# Nanobody mutations against a PemK/MazF family toxin

The target was a type II toxin-antitoxin system PemK/MazF family toxin from Synergistes jonesii.

Target sequence: MSPGDVCFGYFLQEEGEFFDKRPFLVLIAEPERVFAAKITTSPIRAYWGVRLNAGKQALSDGALQKESFINLSRVQWVRRSDIIRKIGTLKEDIYQSVLEKYKGL

Starting nanobody, numbered sequentially along the chain: EVQLVESGGGLVQAGGSLRLSCAASGSILSNSINRWYRQAPGKQRELVASIKPGGLTFYVDSVKGRFTISRDNAENTLYLQMNSLKPEDTAVYYCWDRPMTEDGPEYWGQGTQVTVSS

In silico complex, binder last:
């Protein structure tokens, strides 16, 4: 799994007490883990959120079933063993925009 | 309520080192965006360094290679290691915290004086 990949896997809920299976964006990749941002279908405040169109518009590989939002306020390290599958990959310009937004926070 | 208490400032000769600390209560720094700012006499407060979840850091060009921002999650403390200090680093240094929540307010410490003599 590489930076810009959209994955499905185990991601801690906001309370940090249990995992939920959900999509997330890989921001940073390390040998044993990835740093990831939650993806949801609920709108997120523009300060924290990045909207992704449904279908293939945001992805260079794969497709989203619904309009989705990257929530940059909900980030965590995810073990590679907790990644179930890759859904697709963000287009390079979109990924770089998201990464730069996170860096500028 | 979040409180930030800086310490570690003082007088040091050029070329010396200082380590600033910022102890936080009411906020968990590992879930926050944290920064050090500084303000020299007669100048606007300026960003010095930042750190955010994922270990991403930023430094203003004038301190790159000399200053290191870090934090200790167990002690809930933000640090600024300042090496190779120069007289132009003389300023009041401020700790800054912004919890990563939808309401996202920012918090400031009261500052600690750093004076670098030539």
């Amino acid at each position: 799994m590489s930076p810009g990949d959209v994955c499905f896997g185990y991601f801690l809920q906001e309370e940090g007490e249990f995992f939920d299976k959900r999509p997330f964006l890989v921001l940073i990749a390390e040998p044993e883990r990835v740093f990831a941002a939650k993806i949801t279908t609920s709108p997120i405040r523009a300060y924290w959120g990045v909207r992704l169109n449904a279908g293939k518009q945001a992805l260079s590989d794969g497709a989203l079933q619904k309009e989705s939002f990257i929530n940059l306020s909900r980030v965590q390290w995810v073990r590679r063993s907790d990644i179930i599958r890759k859904i697709g990959t963000l287009k390079e310009d979109i990924y770089q925009s998201v990464l730069e937004k996170y860096k500028g926070l | 309520e979040v409180q930030l208490v800086e310490s570690g400032g003082g007088l040091v000769q050029a070329g010396g080192s200082l380590r600033l600390s910022c102890a936080a209560s009411g906020s968990i720094l590992s879930n926050s965006i944290n920064r050090w700012y500084r303000q020299a006499p007669g100048k606007q407060r300026e960003l010095v360094a930042s750190i955010k979840p994922g270990g991403l850091t930023f430094y203003v060009d004038s301190v790159k290679g000399r200053f290191t921002i870090s934090r200790d999650n167990a002690e809930n403390t933000l640090y600024l290691q300042m090496n190779s200090l120069k007289p132009e680093d003389t300023a009041v240094y401020y700790c800054w915290d912004r919890p990563m929540t939808e309401d996202g307010p920012e918090y400031w410490g009261q500052g600690t004086q750093v004076t670098v003599s030539s």

All structures and effects on binding are a model's predictions, presumably reasonable but not measured.

## Design 1: p.Lys52His and p.Met100Tyr

Predicted affinity increased over the starting nanobody. In CDR2, Lys52 had hydrogen-bonded to the backbone of target Lys103; His52 bonded to the backbones of both Tyr102 and Lys103 in that helix. In CDR3, Met100 had rested against target Trp48 and Ser73, whereas Tyr100 spanned Trp48, Tyr102 and Leu105 and bonded to the Leu72 backbone. Both rings combine packing surface with a polar group, which plausibly helped.

The pose also shifted. Binder Arg35 and Phe58 gained contacts with the helix, while binder Pro53 lost its packing on target Phe35 and Val75. This became the baseline.

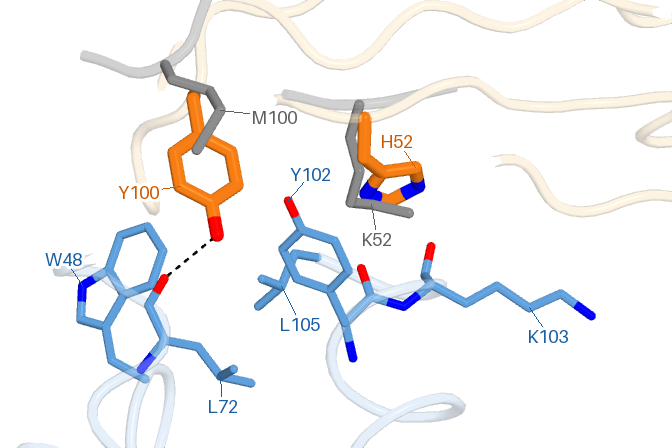
p.Lys52His and p.Met100Tyr near target Trp48, Leu72, Tyr102 and Lys103, with the old binder overlaid on the new pose (old side chains gray, new orange, target blue). The close-ups each come from a single predicted structure, whose polar contacts are dashed; some don't hold up in repeat predictions, and the text doesn't count them.

## Design 2: p.His52Met and p.Arg98Leu

Predicted affinity fell sharply, and no reliable complex emerged. The binder's His52 had bonded to the target helix, and its CDR3 residue Arg98 to target Tyr47. Neither replacement side chain can donate a hydrogen bond, a possible explanation. The baseline stayed.

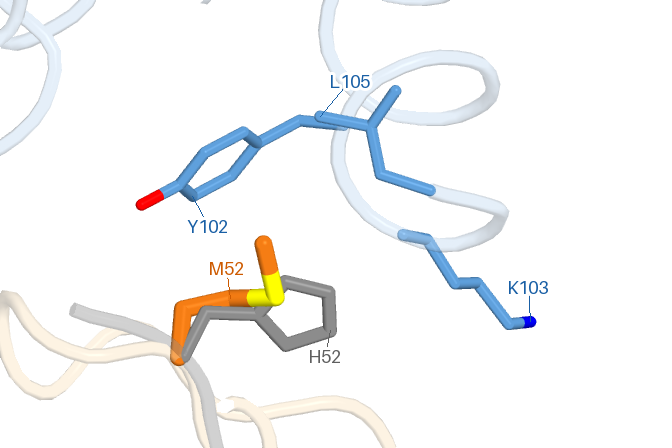
p.His52Met overlaid on the earlier pose, near target Tyr102, Lys103 and Leu105.

## Design 3: p.His52Tyr and p.Arg98Tyr

This pair caused a large decrease in predicted affinity, leaving the binder's placement uncertain. Tyrosine can donate a hydrogen bond, but its hydroxyl sits at the end of a bulky ring and may have missed the target partners of His52 and Arg98. Neither mutation was kept.

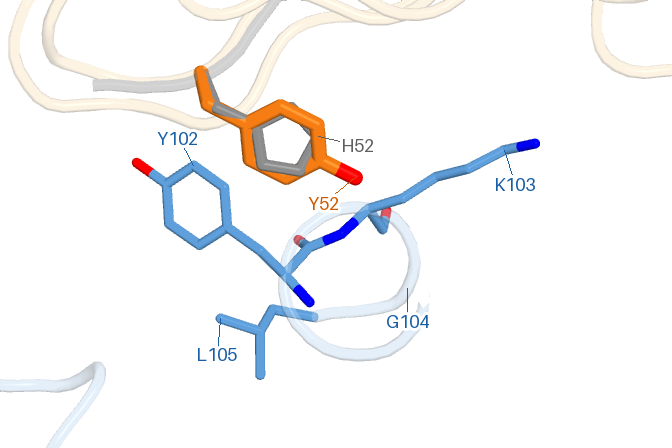
p.His52Tyr overlaid on the earlier pose, beside target Tyr102 through Leu105.

## Design 4: p.Arg98Tyr and p.Tyr100Arg

Predicted affinity dropped steeply, without a dependable pose. The binder gave up the arginine that bonded to target Tyr47 and put a charge where its ring had lain among target Trp48, Tyr102 and Leu105. Either change could have been costly, and both were discarded.

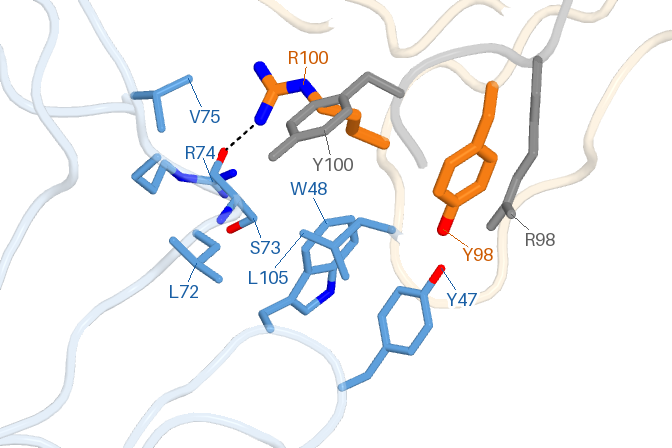
p.Arg98Tyr and p.Tyr100Arg near target Tyr47, Trp48, Leu72 and Leu105.

## Design 5: p.Leu56Gly and p.Arg98Leu

A large loss of predicted affinity left the baseline unchanged, and the binding mode was unresolved. In CDR2, Leu56 had covered target Ile28 and Tyr102, which glycine has no side chain to do. Binder position 98 also lost its hydrogen-bond donor, so the effects could not be separated.

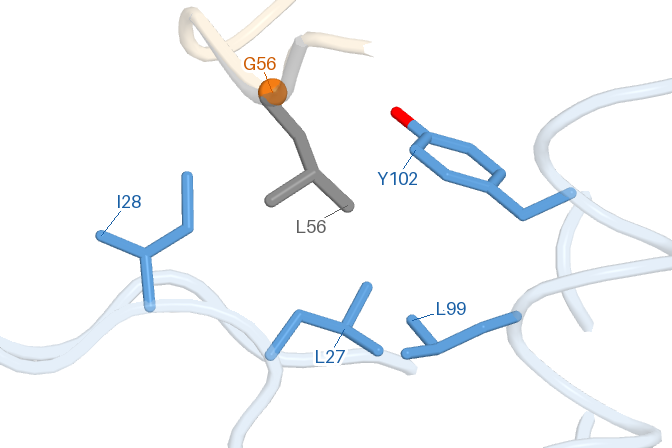
p.Leu56Gly overlaid on the earlier pose, near target Ile28, Leu99 and Tyr102.

## Design 6: p.Leu56Phe and p.Phe58Leu

Predicted affinity decreased greatly, and no trustworthy pose was found. In CDR2, Leu56 had contacted target Ile28 and Tyr102, and Phe58 had lain against target Tyr102 and Lys103. The swap preserved hydrophobicity but moved bulk, suggesting that shape mattered here. It was rejected.

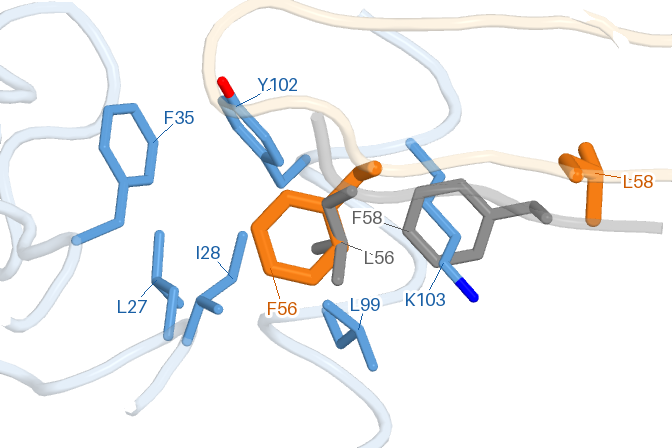
p.Leu56Phe and p.Phe58Leu near target Ile28, Tyr102 and Lys103.

## Design 7: p.Pro53Leu and p.Arg98Lys

Predicted affinity rose. In CDR2, Leu53 kept proline's backbone hydrogen bond to target Tyr102 and reached target Phe35 and Val75, two hydrophobic strand residues well suited to leucine. Binder Lys98 only grazed target Tyr47 and Leu105, where arginine had bonded to Tyr47, and binder His52 lost its bond to target Lys103. The added packing was the likelier benefit, though it was not isolated. Both mutations entered the baseline.

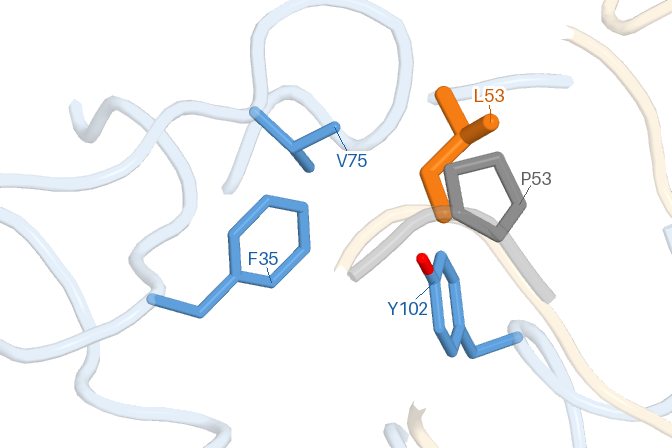
p.Pro53Leu beside target Phe35, Val75 and Tyr102.

## Design 8: p.Ile33Thr and p.Thr101Val

The result was an increase in predicted affinity. In CDR1, Ile33 had packed against target Leu105, whereas Thr33 hydrogen-bonded to its backbone, a natural role for a small hydroxyl side chain. Binder Val101, like threonine before it, scarcely met target Tyr47 and Trp48.

Elsewhere, the backbone of binder Asp103 gained a bond to target Tyr47, while binder Arg35 lost one to target Leu105 and binder Phe58 left target Tyr102. Neither mutation could be credited alone, and the pair became the new baseline.

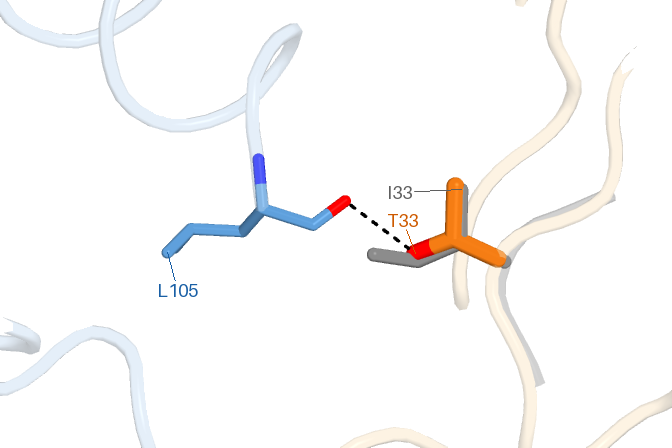
p.Ile33Thr beside target Leu105.

## Design 9: p.His52Leu and p.Tyr100Met

Predicted affinity was much lower. Binder Leu52 still lay against target Tyr102 and Lys103 but lacked histidine's backbone bond. Binder Met100 contacted target Trp48 and Ser73, giving up Tyr102, Leu105 and the bond to Leu72. Binder Asp103 also lost its bond. Hydrophobic contact alone apparently could not replace the polar rings, so the baseline stood.

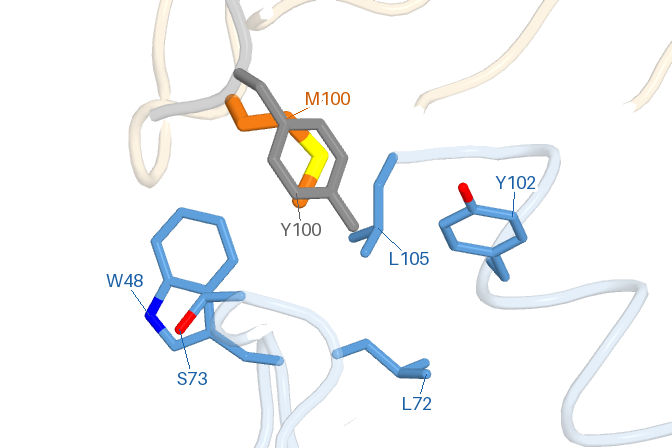
p.Tyr100Met near target Trp48, Leu72, Ser73, Tyr102 and Leu105.

## Design 10: p.His52Met and p.Tyr100Met

These mutations lowered predicted affinity greatly and were dropped. Binder Met52 reached target Leu105 as well as Tyr102 and Lys103, but made no hydrogen bond. Binder Met100 again contacted only target Trp48 and Ser73, and neighboring CDR2 packing rearranged. The extra reach at position 52 seemingly did not offset the missing bonds and ring.

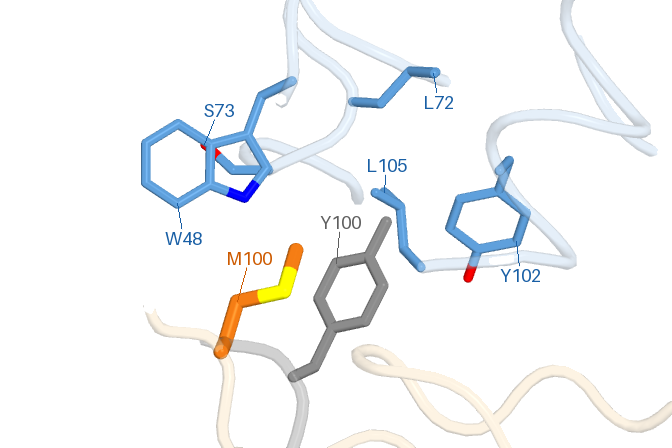
p.Tyr100Met with target Trp48, Leu72, Ser73, Tyr102 and Leu105.

## Design 11: p.His52Val and p.Gly54Trp

Predicted affinity declined sharply, with no credible placement of the binder. Valine removed the side chain that bonded to target Tyr102. In CDR2, Gly54 had lightly brushed target Ile28, Phe35 and Trp77, and tryptophan may have been too large for that space. The baseline was retained.

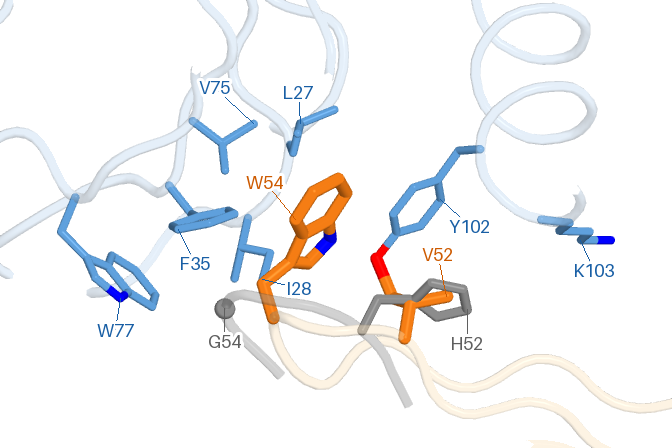
p.His52Val and p.Gly54Trp near target Ile28, Phe35, Trp77 and Tyr102.

## Design 12: p.Arg35Pro and p.Glu102Asp

A steep decrease in predicted affinity ruled this pair out, and the pose was indeterminate. In CDR1, Arg35 had bonded to the backbone of target Lys103; proline cannot do so and might distort the nanobody's fold. In CDR3, Glu102 had formed a salt bridge with target Arg45 and packed against Arg45, Tyr47 and Trp48. Aspartate kept the charge but shortened the reach.

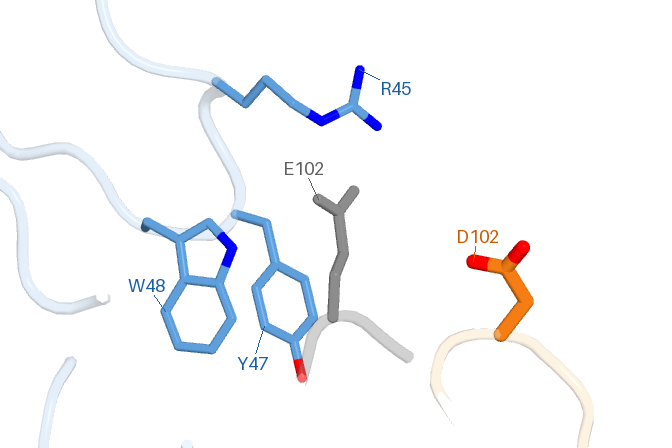
p.Glu102Asp overlaid on the earlier pose, near target Arg45, Tyr47 and Trp48.

## Design 13: p.Leu56Phe and p.Glu102Asp

Predicted affinity fell a long way. Binder Phe56 added target Leu27 and Leu99 to leucine's partners, Ile28 and Tyr102. Binder Asp102 kept the salt bridge and bonded to target Trp48, but no longer packed against Arg45 or Tyr47. Binder Leu53 lost target Phe35, and binder Asp103 lost its bond. The new contacts may have come at the expense of the surrounding fit, and the baseline remained.

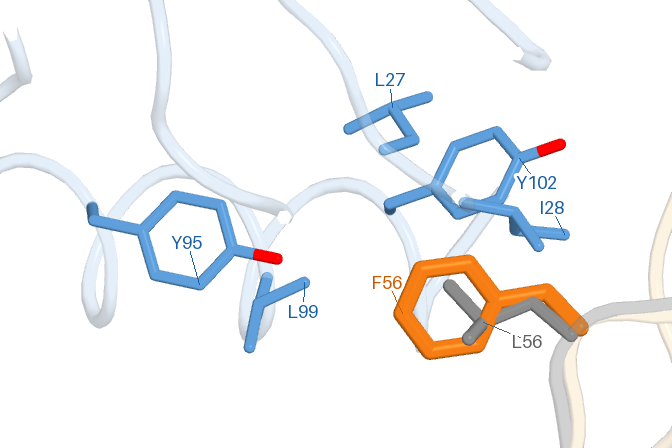
p.Leu56Phe among target Leu27, Ile28, Tyr95, Leu99 and Tyr102.

## Design 14: p.Leu53Pro and p.Val101Ser

Predicted affinity decreased. Binder Pro53 kept the backbone bond to target Tyr102 but lost Phe35 and Val75, while binder Ser101 remained as peripheral as valine. Binder Phe58 gained target Leu99, and binder Asp103 lost its bond. Together with Design 7, this supported a role for leucine's packing, although both comparisons involved a second mutation. Neither change was adopted.

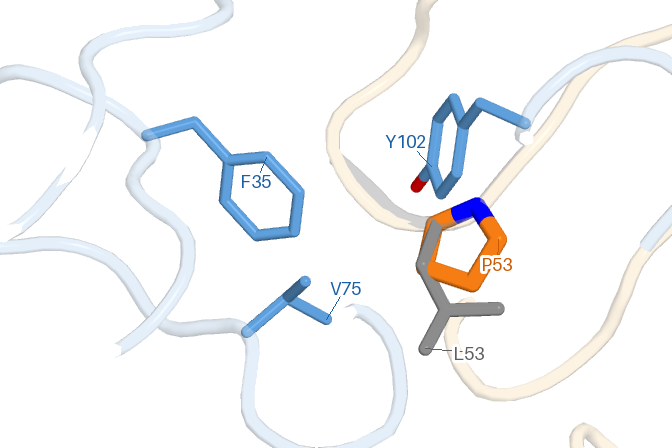
p.Leu53Pro beside target Phe35, Val75 and Tyr102.

## Design 15: p.Gly54Asn and p.Phe58Ile

There was a large decrease in predicted affinity and no convincing complex. Binder Asn54 introduced a polar side chain near target Ile28, Phe35 and Trp77, while binder Ile58 replaced the ring lying against target Lys103. Crowding or lost packing could have contributed. The baseline did not change.

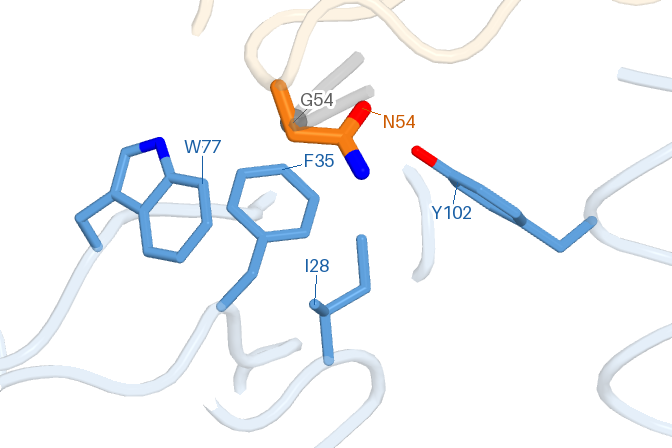
p.Gly54Asn near target Ile28, Phe35, Trp77 and Tyr102.

## Design 16: p.Tyr100Ala and p.Val101Gly

Predicted affinity dropped heavily. Of tyrosine's target partners, binder Ala100 retained only Trp48, and binder Gly101 stayed marginal. Binder Leu53 traded target Phe35 and Val75 for Trp48, and binder Arg35 lost its bond to target Lys103. The ring may therefore have helped position the other loops. Both mutations were set aside.

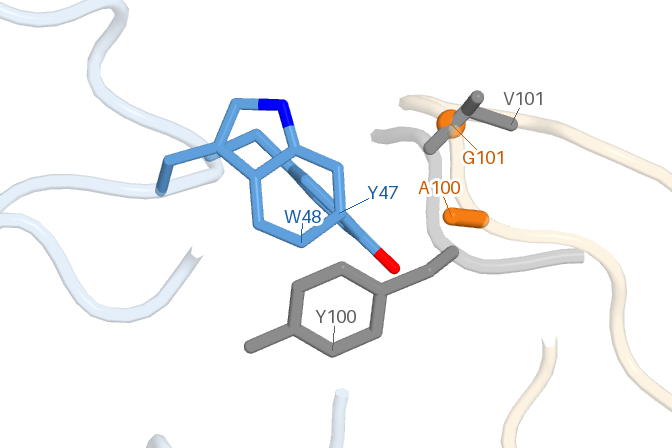
p.Tyr100Ala and p.Val101Gly near target Tyr47 and Trp48, with the old binder overlaid on the new pose.

## Design 17: p.Leu53Ile and p.Gly54Val

This combination reduced predicted affinity greatly and yielded no reliable structure. It placed adjacent beta-branched residues in CDR2, where Leu53 had met target Phe35 and Val75 and Gly54 had skimmed target Ile28, Phe35 and Trp77. Such residues restrict the backbone and may have distorted the loop. The baseline was kept.

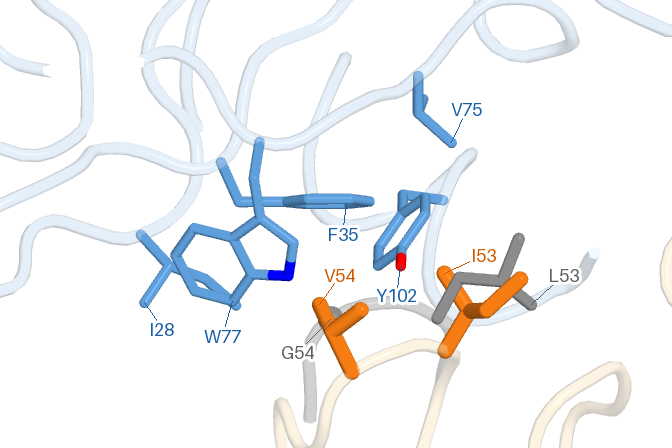
p.Leu53Ile and p.Gly54Val near target Ile28, Phe35, Val75 and Trp77.

## Design 18: p.Leu53Ile and p.Leu56Ile

Predicted affinity was essentially unchanged, so the baseline stayed. Binder Ile53 kept target Val75 and the backbone bond to Tyr102 but lost Phe35. Binder Ile56 kept target Ile28 and exchanged Tyr102 for Phe35 and Trp77, while the backbone of binder Gly54 bonded to Trp77. The isoleucines apparently shared out the same hydrophobic patch differently. Tolerance of Ile53 here pointed toward Val54 as the problem in Design 17, without proving it.

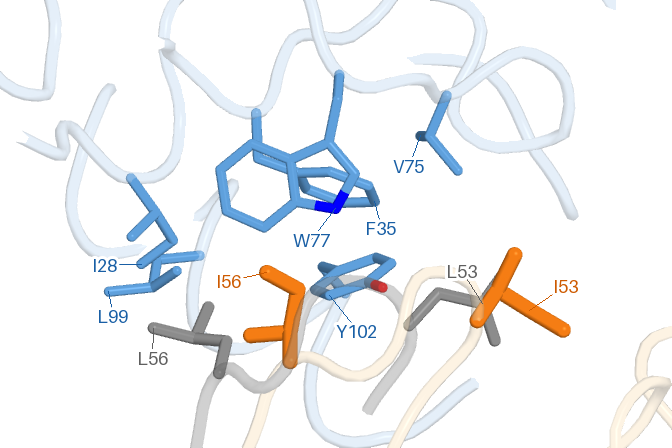
p.Leu53Ile and p.Leu56Ile near target Ile28, Phe35, Val75, Trp77 and Tyr102.

## The final design

Design 8 was the best overall, with a confidently modelled interface and far higher predicted affinity than the start. It carried p.Ile33Thr, p.Lys52His, p.Pro53Leu, p.Arg98Lys, p.Met100Tyr and p.Thr101Val.

Final sequence: EVQLVESGGGLVQAGGSLRLSCAASGSILSNSTNRWYRQAPGKQRELVASIHLGGLTFYVDSVKGRFTISRDNAENTLYLQMNSLKPEDTAVYYCWDKPYVEDGPEYWGQGTQVTVSS

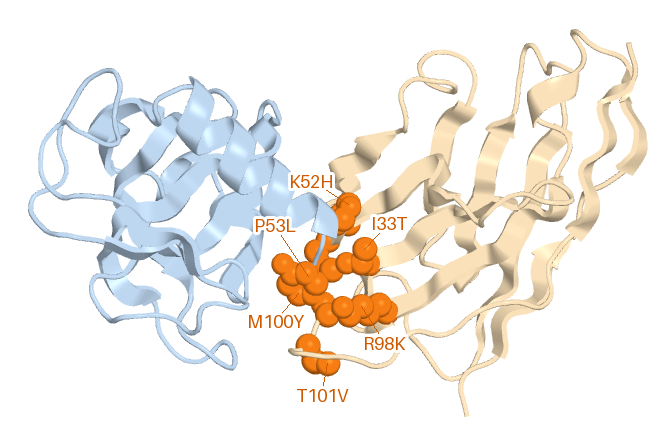
The final complex, with the target pale blue, the binder pale orange and side chains that differ from the start shown as orange spheres.

## What the predictions favored for this target

The predictions favored hydrogen-bond donors facing the backbone at the end of the target chain: binder His52 to Tyr102, Arg35 to Lys103 and Thr33 to Leu105. They also favored a polar aromatic at binder position 100, where tyrosine bridged target Trp48, Tyr102 and Leu105 and bonded to Leu72.

The target's hydrophobic patch around Ile28, Phe35 and Val75 suited medium-sized aliphatic residues at binder positions 53 and 56, with glycine at 54 and Phe58 against target Lys103. At the target loop bearing Arg45 and Tyr47, the favored binder residues were Glu102 for the salt bridge and a long, basic residue at 98, where lysine bonded to Tyr47 in the final model.

Changes to avoid were replacing binder His52 or Tyr100 with purely hydrophobic side chains, adding a side chain at 54, putting glycine or phenylalanine at 56, removing the ring at 58 or the charge at 98, placing proline at 35 and shortening Glu102. Because mutations always came in pairs, these preferences remained inferences about each position.